Mutating an antibody Fv against a Nocardia DUF732 protein

The target is a DUF732 domain-containing protein from Nocardia, possibly just one domain of it. Its site is largely helical, with nonpolar side chains set among polar and charged ones.

Target sequence: MVSAPSATAVTVSRFISCVTTEAPGTTAHPENSGLGPASQTTCGEFRKLDIEGEKSLMDRILAENPGSKFDGSPNVALGTAKLVCLSKSEADKPVAVAIGMVTE

Starting antibody: VH: DVQLVESGGGLVQPGGSLRLSCTVSGISISDYFMTWVRQAPGKGLEYIGYIYSSSNIGYADSVKGRFTISKDTSKNTVYLQMNSLRAEDTAVYYCARISPLKTGFDLWGQGTLVTVSS VL: DIQMTQSPSTLSASVGDRVTITCQSSQNISGGEFISWYQQKPGKAPKLLIYWASRLQSGVPSRFSGSGSGTEFTLTISSLQPDDFATYYCAGILSVSRITFGQGTKLEIK

Predicted complex (target, then binder):
């Protein structure tokens, strides 16, 4: 009969490491859940991006919305977004909605 | 060929109203920022406002509350409704497009003269 | 409030001269992406010359050039021609509700 003395076990809670896969300029917006992840990005968030972030985001938005009026015209979509998102009244709107790529 | 043609200018008394039209051919106005820019005689250019969509319209402070920009995409036409006109609204009124690629006014009409005088 | 201050207001020059017109914004327009230059002759609509501060519009002679960043931008005509006597405007897009033109520079023959 051998029983090792019961050591006080430190229960280590499992930590689930959440690795975000969000690219720059994509933030989840539950109120816009009918849109893909990139398409949920607001004008306010878009305005904070540098030129490379703006291009990357717009390419992803276009990929999420094939057949839109900007299909095949990524530079027109980007330039339109840069102009539309200068308006403070658009700050809370998804870029894709604000430029008329998708309806809300 | 792209053309922007303004019309509806003329003589109007202070306090009066006038509607200008900008009829566009060669491009669809629904794809672009369409704007109004005015120029008083012997003076510089003054931006008035824009329309992109029914929910995206804006105005310069000098005309807010008196002027309204609208469009009829079936006629490819932009309108400027001017109310409560004042002598200082006397100007040539241009419509112009902002290019999204150039972020500049790359297309202009030839203008229509509005004279506000008693 | 956002202003575009243009100088000089009048410039007298001779054919063949190099002329420079300056436009200064009251706020930083980094990169010049929203800066453009226009030529206007009496009785005519303005004509786009330069966009993005330094890019030449199609059909504009190469003697025109633009430069600058931040708050100061310039238009240069390297060798003035008779057709260049006109009024010149800069414009800045700082918000689509607040697009501002400079006061203009009248370029006159000396």

Residues are numbered sequentially along each chain, and antibody residues are marked heavy or light. All structures and outcomes here are computed predictions, not laboratory measurements.

At the start, heavy F33 lies against target L83 and V84, and heavy Y52 against target T80, V84 and I99, with a hydrogen bond to the I99 backbone. Heavy P100 and L101 cover the target's N75, V76, G79 and T80. Light F34 meets target L86, and light E33 forms a salt bridge with target K82. Each variant is made from the best design so far, the template, and its mutations are kept only if it improves on that template.

Heavy Y52F, N56W and P100A together are expected to hurt badly. The variant has no reliable placement on the target. It removes a hydroxyl from CDR-H2, adds bulk near target V84 and E90, and loses the rigid CDR-H3 proline that rests on target G79 and T80. Any of these could be responsible.

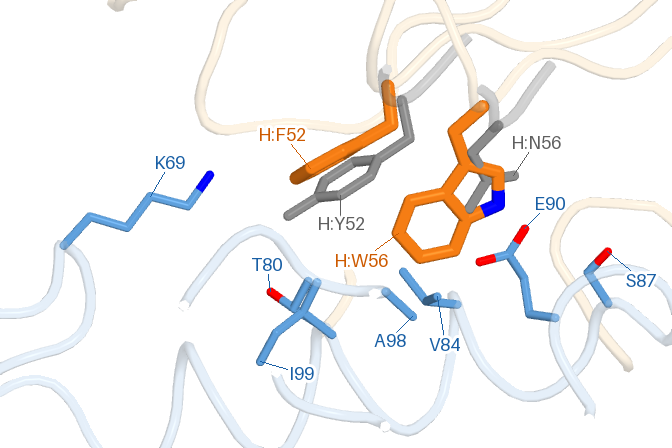
Heavy Y52F and N56W overlaid on the template's pose near target V84, E90 and I99, with old side chains gray, new ones orange and target residues blue. Only one of the repeated predictions is pictured each time, with dashes for its possible hydrogen bonds; a bond that most other predictions lack is treated as absent in the text.

Combining heavy N56D with light I93Y and V96I is also expected to hurt greatly, leaving the binding position uncertain. The aspartate may be repelled by target E90, while the two larger CDR-L3 side chains may crowd target L83.

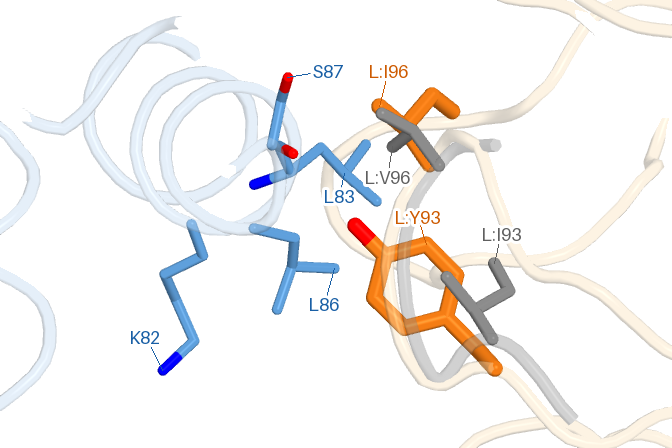
Light V96I and I93Y overlaid on the template's pose near target L83 and L86.

Heavy S30T and I98D with light F34V are expected to hurt severely. No dependable complex emerges. Aspartate brings a charge close to the nonpolar target L83, and valine may be too short to replace the ring on target L86. Heavy S30 only grazes target K69.

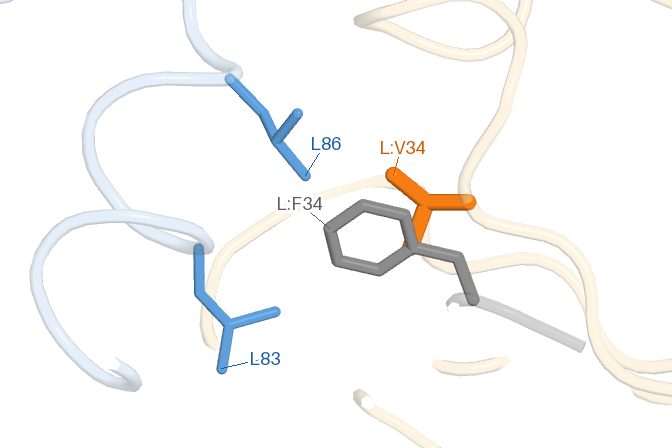
Light F34V beside target L83 and L86.

The pair heavy Y52F and light F34Y is expected to hurt. Heavy F52 still meets target V84 and I99, but loses T80 and, lacking a hydroxyl, the backbone hydrogen bond. Light Y34 leaves target L86 and only skims K82, whose salt bridge with light E33 disappears. New hydrogen bonds from heavy S55 and N56 to the target apparently do not make up for this.

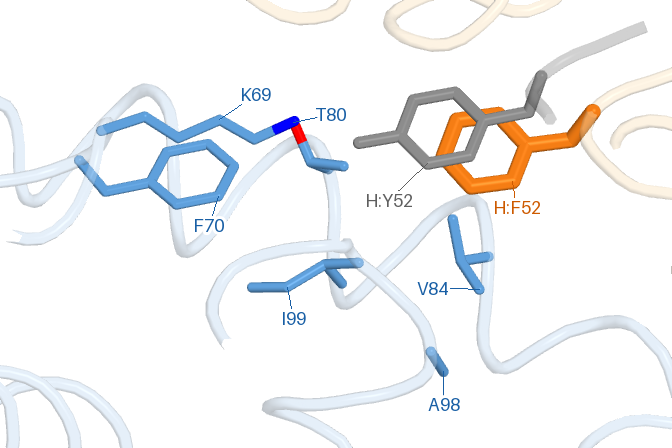
Heavy Y52F among target T80, V84 and I99.

With heavy N56D and light I93T, the change is expected to hurt heavily. The antibody finds no convincing position, although both original residues make only marginal contact. Acid near target E90, or a polar threonine near target L83 and L86, could be the cause.

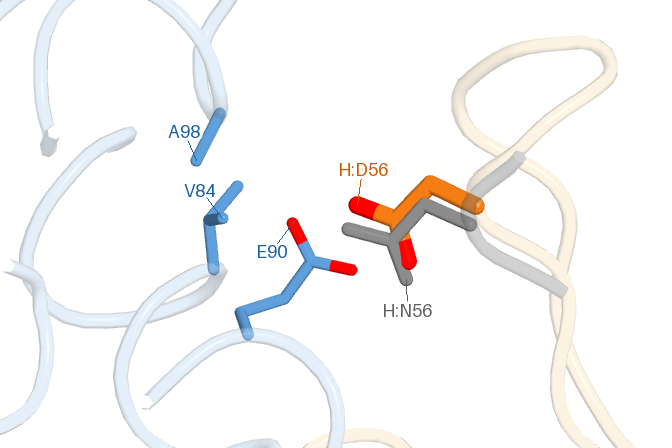
Heavy N56D overlaid on the template's pose near target V84 and E90.

Heavy S30G and Y52Q plus light L94R are expected to hurt a great deal. The complex is again poorly defined. Glutamine can form hydrogen bonds but lacks the broad ring that covers target T80, V84 and I99, and arginine adds a charge near target L86.

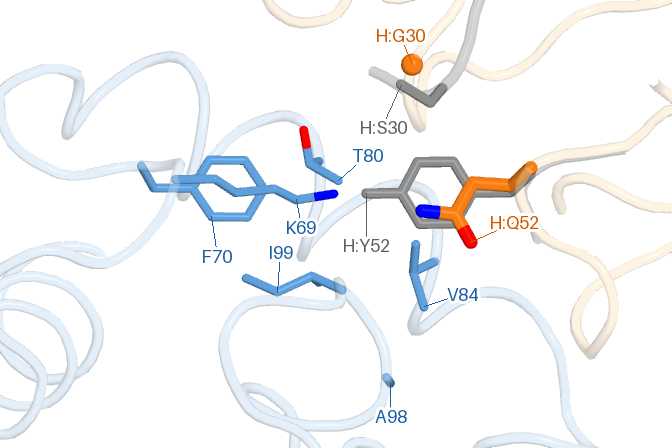
Heavy Y52Q and S30G overlaid on the template's pose near target K69, T80 and I99.

A variant carrying heavy F33N and light I93L is expected to hurt markedly, with no trustworthy pose. A small polar amide seems a poor replacement for the CDR-H1 ring on target L83 and V84, though the leucine's effect cannot be separated out.

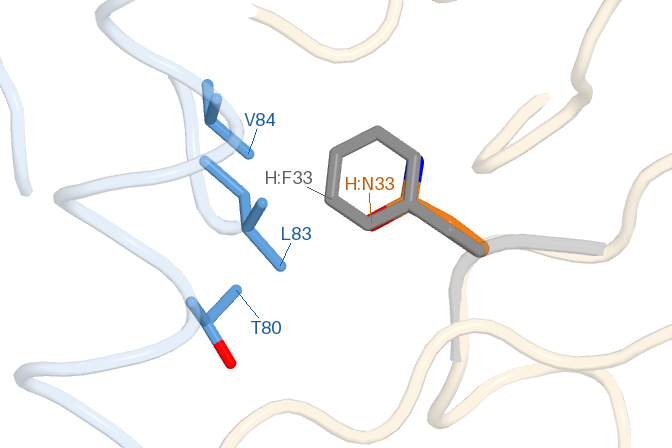
Heavy F33N overlaid on the template's pose near target L83 and V84.

Heavy S30Y and L101F are expected to hurt sharply. The predicted placement becomes unreliable. Both add rings, one near target K69 and one where leucine fits against target N75 and V76, so crowding is plausible.

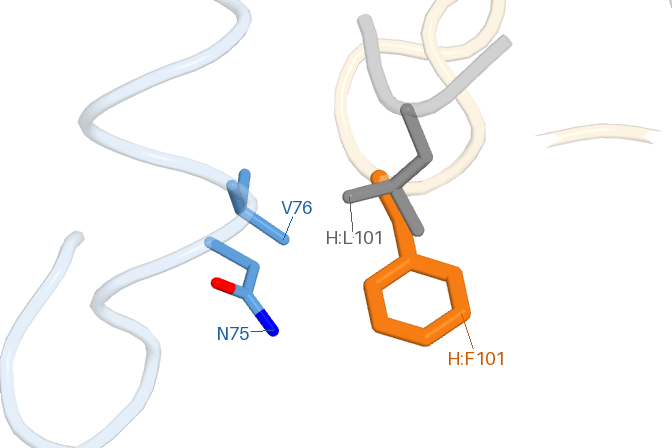
Heavy L101F beside target N75 and V76.

Heavy L101V with light F34W is expected to help. The shorter valine still reaches target N75 and V76, while the wider tryptophan in CDR-L1 keeps target L86 and adds K82. Lysine's long hydrocarbon stem can lie against a ring, which may explain the gain. Both mutations enter the template.

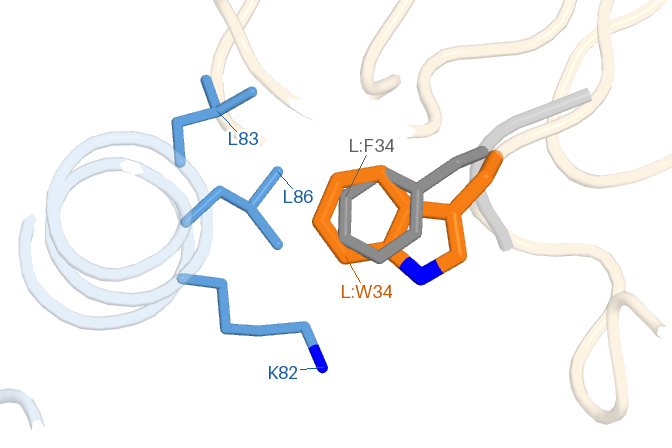
Light F34W beside target K82, L83 and L86.

On this template, heavy Y52R and V101L are expected to hurt badly, and no clear pose remains. Leucine has already sat comfortably at heavy 101, so suspicion falls on the arginine, which replaces a ring with a positive charge beside target I99 and near K69.

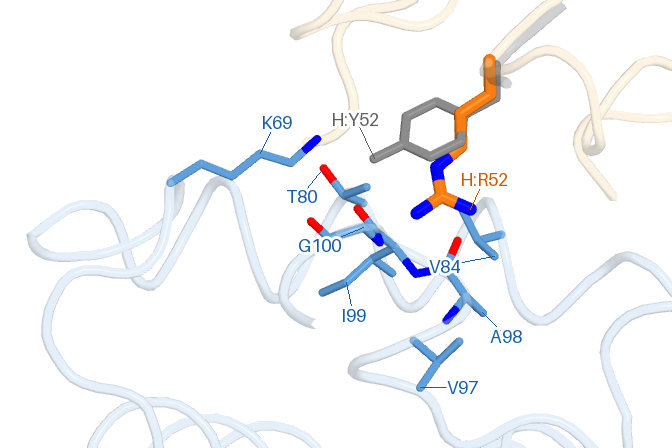
Heavy Y52R overlaid on the template's pose near target K69, V84 and I99.

Heavy I98L and V101G with light S95N are expected to hurt greatly. The complex cannot be placed with confidence. Glycine removes the side chain on target N75 and V76 and may loosen CDR-H3, while the other mutations alter residues beside target L83 and L86.

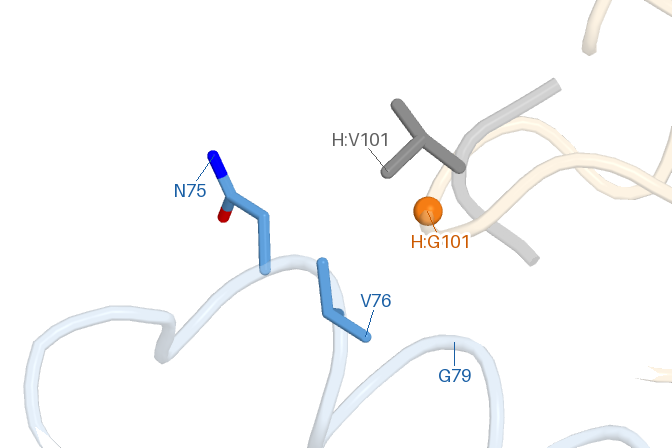
Heavy V101G beside target N75, V76 and G79.

Pairing heavy Y52L with light V96T is expected to hurt severely, leaving the arrangement in doubt. Leucine offers neither a ring nor a hydrogen bond to target I99. Threonine keeps valine's shape but puts a hydroxyl against the oily target L83.

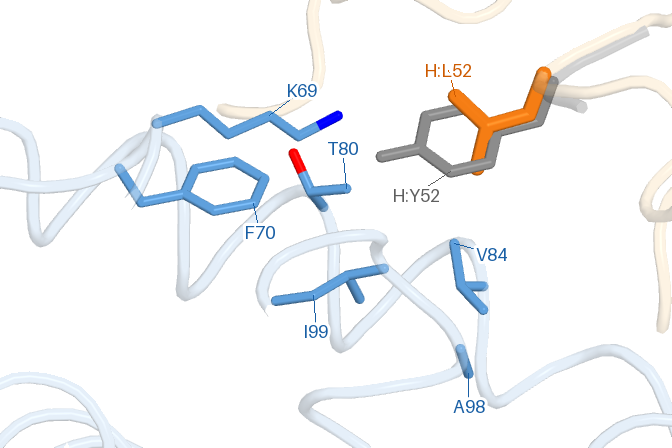
Heavy Y52L overlaid on the template's pose near target T80, V84 and I99.

Heavy T103S with light L94F and V96L is expected to help. Light L96 spans target L83 and V84, where valine reached only L83, and light F94 brushes target L86. Heavy S103 and I98 ease away from target L83, while light W34 gains it and heavy F33 gains target T80. The nonpolar patch seems better covered overall, and all three mutations are carried forward.

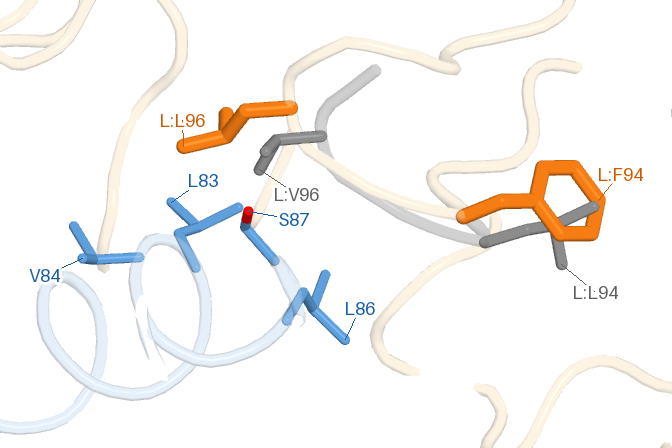
Light V96L and L94F near target L83, V84 and L86.

Heavy N56F and P100L with light W34Y are expected to hurt heavily. No credible pose results. Leucine may not fit where proline lies close against target G79, which has no side chain. The variant also adds bulk near target V84 and shrinks the ring spanning target K82, L83 and L86.

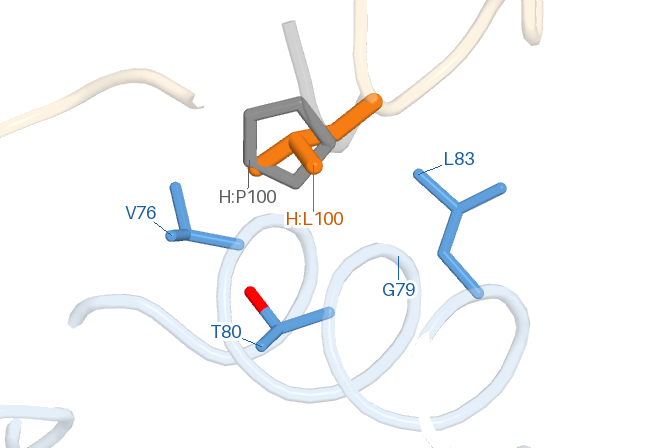
Heavy P100L beside target G79 and T80.

Heavy Y52W with light L96V is expected to make little difference. Tryptophan covers target T80, V84 and I99 and hydrogen-bonds to the backbone of A98 instead, while light V96 shifts to target L86 and S87. Heavy D31 gains a salt bridge to target K69 and heavy S55 gains hydrogen bonds, but heavy F33 loses target T80 and light I93 loses target L83. The trades appear to cancel, and the template stays.

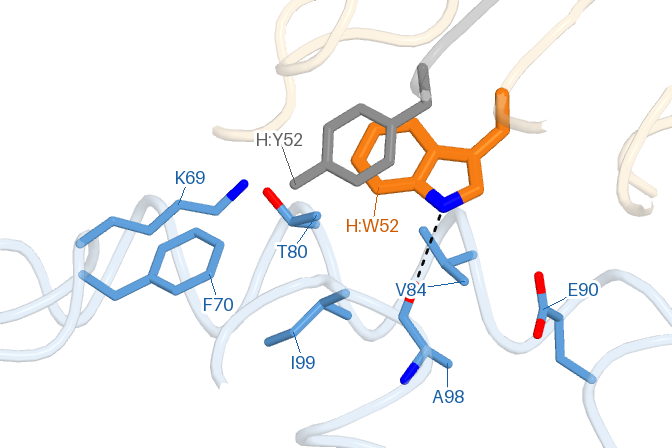
Heavy Y52W among target T80, V84, A98 and I99.

Heavy F33W and V101L with light I93N are expected to hurt a great deal. The binding position is unresolved. Tryptophan may be too large for the space against target T80, L83 and V84, and asparagine makes a nonpolar contact with target L83 polar.

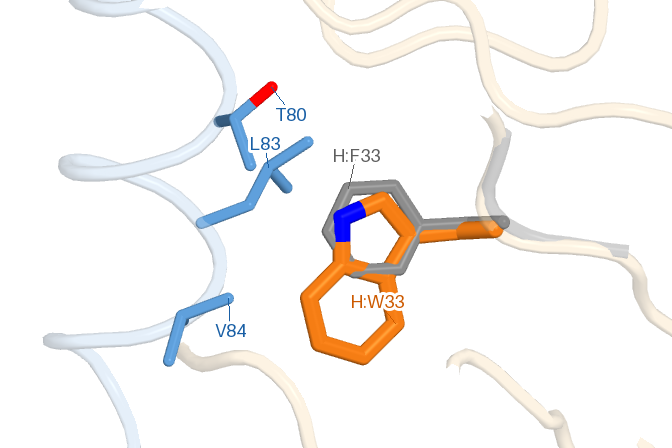
Heavy F33W overlaid on the template's pose near target T80, L83 and V84.

Heavy V101I and light L96F are expected to hurt sharply. Isoleucine keeps target V76 but loses N75, and phenylalanine leaves target L83 and V84 to graze L86, perhaps because the ring does not fit. Heavy F33 loses target T80 and light I93 loses target L83. Gains elsewhere, including a salt bridge from heavy D31 to target K69, do not rescue the variant.

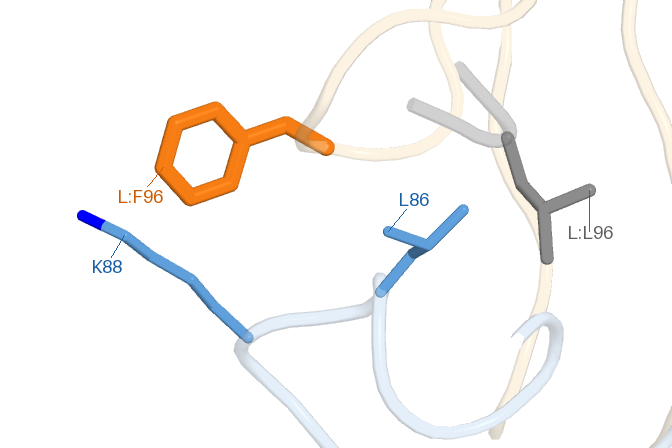
Light L96F near target L86 and K88, with the template overlaid on the new pose.

Heavy Y32Q and V101L with light W34F are expected to help. The restored leucine and phenylalanine hold the same target residues as the valine and tryptophan they replace, and heavy 32 has no lasting contact before or after. The gains appear nearby, as heavy D31 forms a salt bridge with target K69 and light S95 settles against target L86. Glutamine may let CDR-H1 shift, but the contacts do not identify the cause. This variant becomes the template.

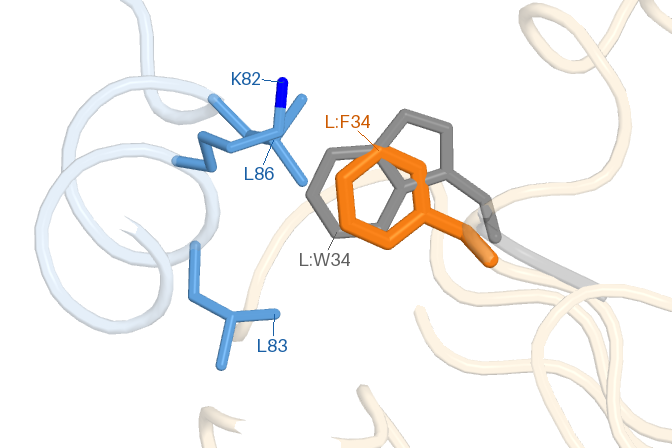
Light W34F beside target K82, L83 and L86.

That template is the best design overall, predicted to be far better than the start, with a confidently modelled interface. Its net mutations are heavy Y32Q and T103S and light L94F and V96L.

Final antibody: VH: DVQLVESGGGLVQPGGSLRLSCTVSGISISDQFMTWVRQAPGKGLEYIGYIYSSSNIGYADSVKGRFTISKDTSKNTVYLQMNSLRAEDTAVYYCARISPLKSGFDLWGQGTLVTVSS VL: DIQMTQSPSTLSASVGDRVTITCQSSQNISGGEFISWYQQKPGKAPKLLIYWASRLQSGVPSRFSGSGSGTEFTLTISSLQPDDFATYYCAGIFSLSRITFGQGTKLEIK

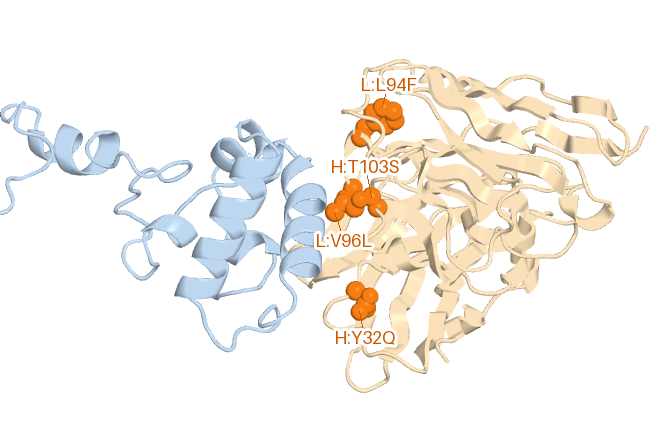
The final complex, with the target pale blue, the antibody pale orange and side chains that differ from the start as orange spheres.

The predictions favor close nonpolar coverage of the target's L83, V84 and L86, supplied by phenylalanine at heavy 33, phenylalanine or tryptophan at light 34, isoleucine at light 93 and leucine at light 96. At heavy 52 they favor a ring that can donate a hydrogen bond to the target backbone near I99, namely tyrosine or possibly tryptophan. Proline at heavy 100 suits target G79 and T80, and leucine or valine at heavy 101 suits target N75 and V76. At the edges, light E33 and heavy D31 pair with target K82 and K69.

The predictions disfavor losing the rings at heavy 33, heavy 52 or light 34, placing polar groups against target L83, putting aspartate at heavy 56, and adding rings at heavy 101 or light 96. Because every variant combines mutations, these preferences are inferences, and extra polar contacts at the rim seem a poor trade for a weaker fit at the center.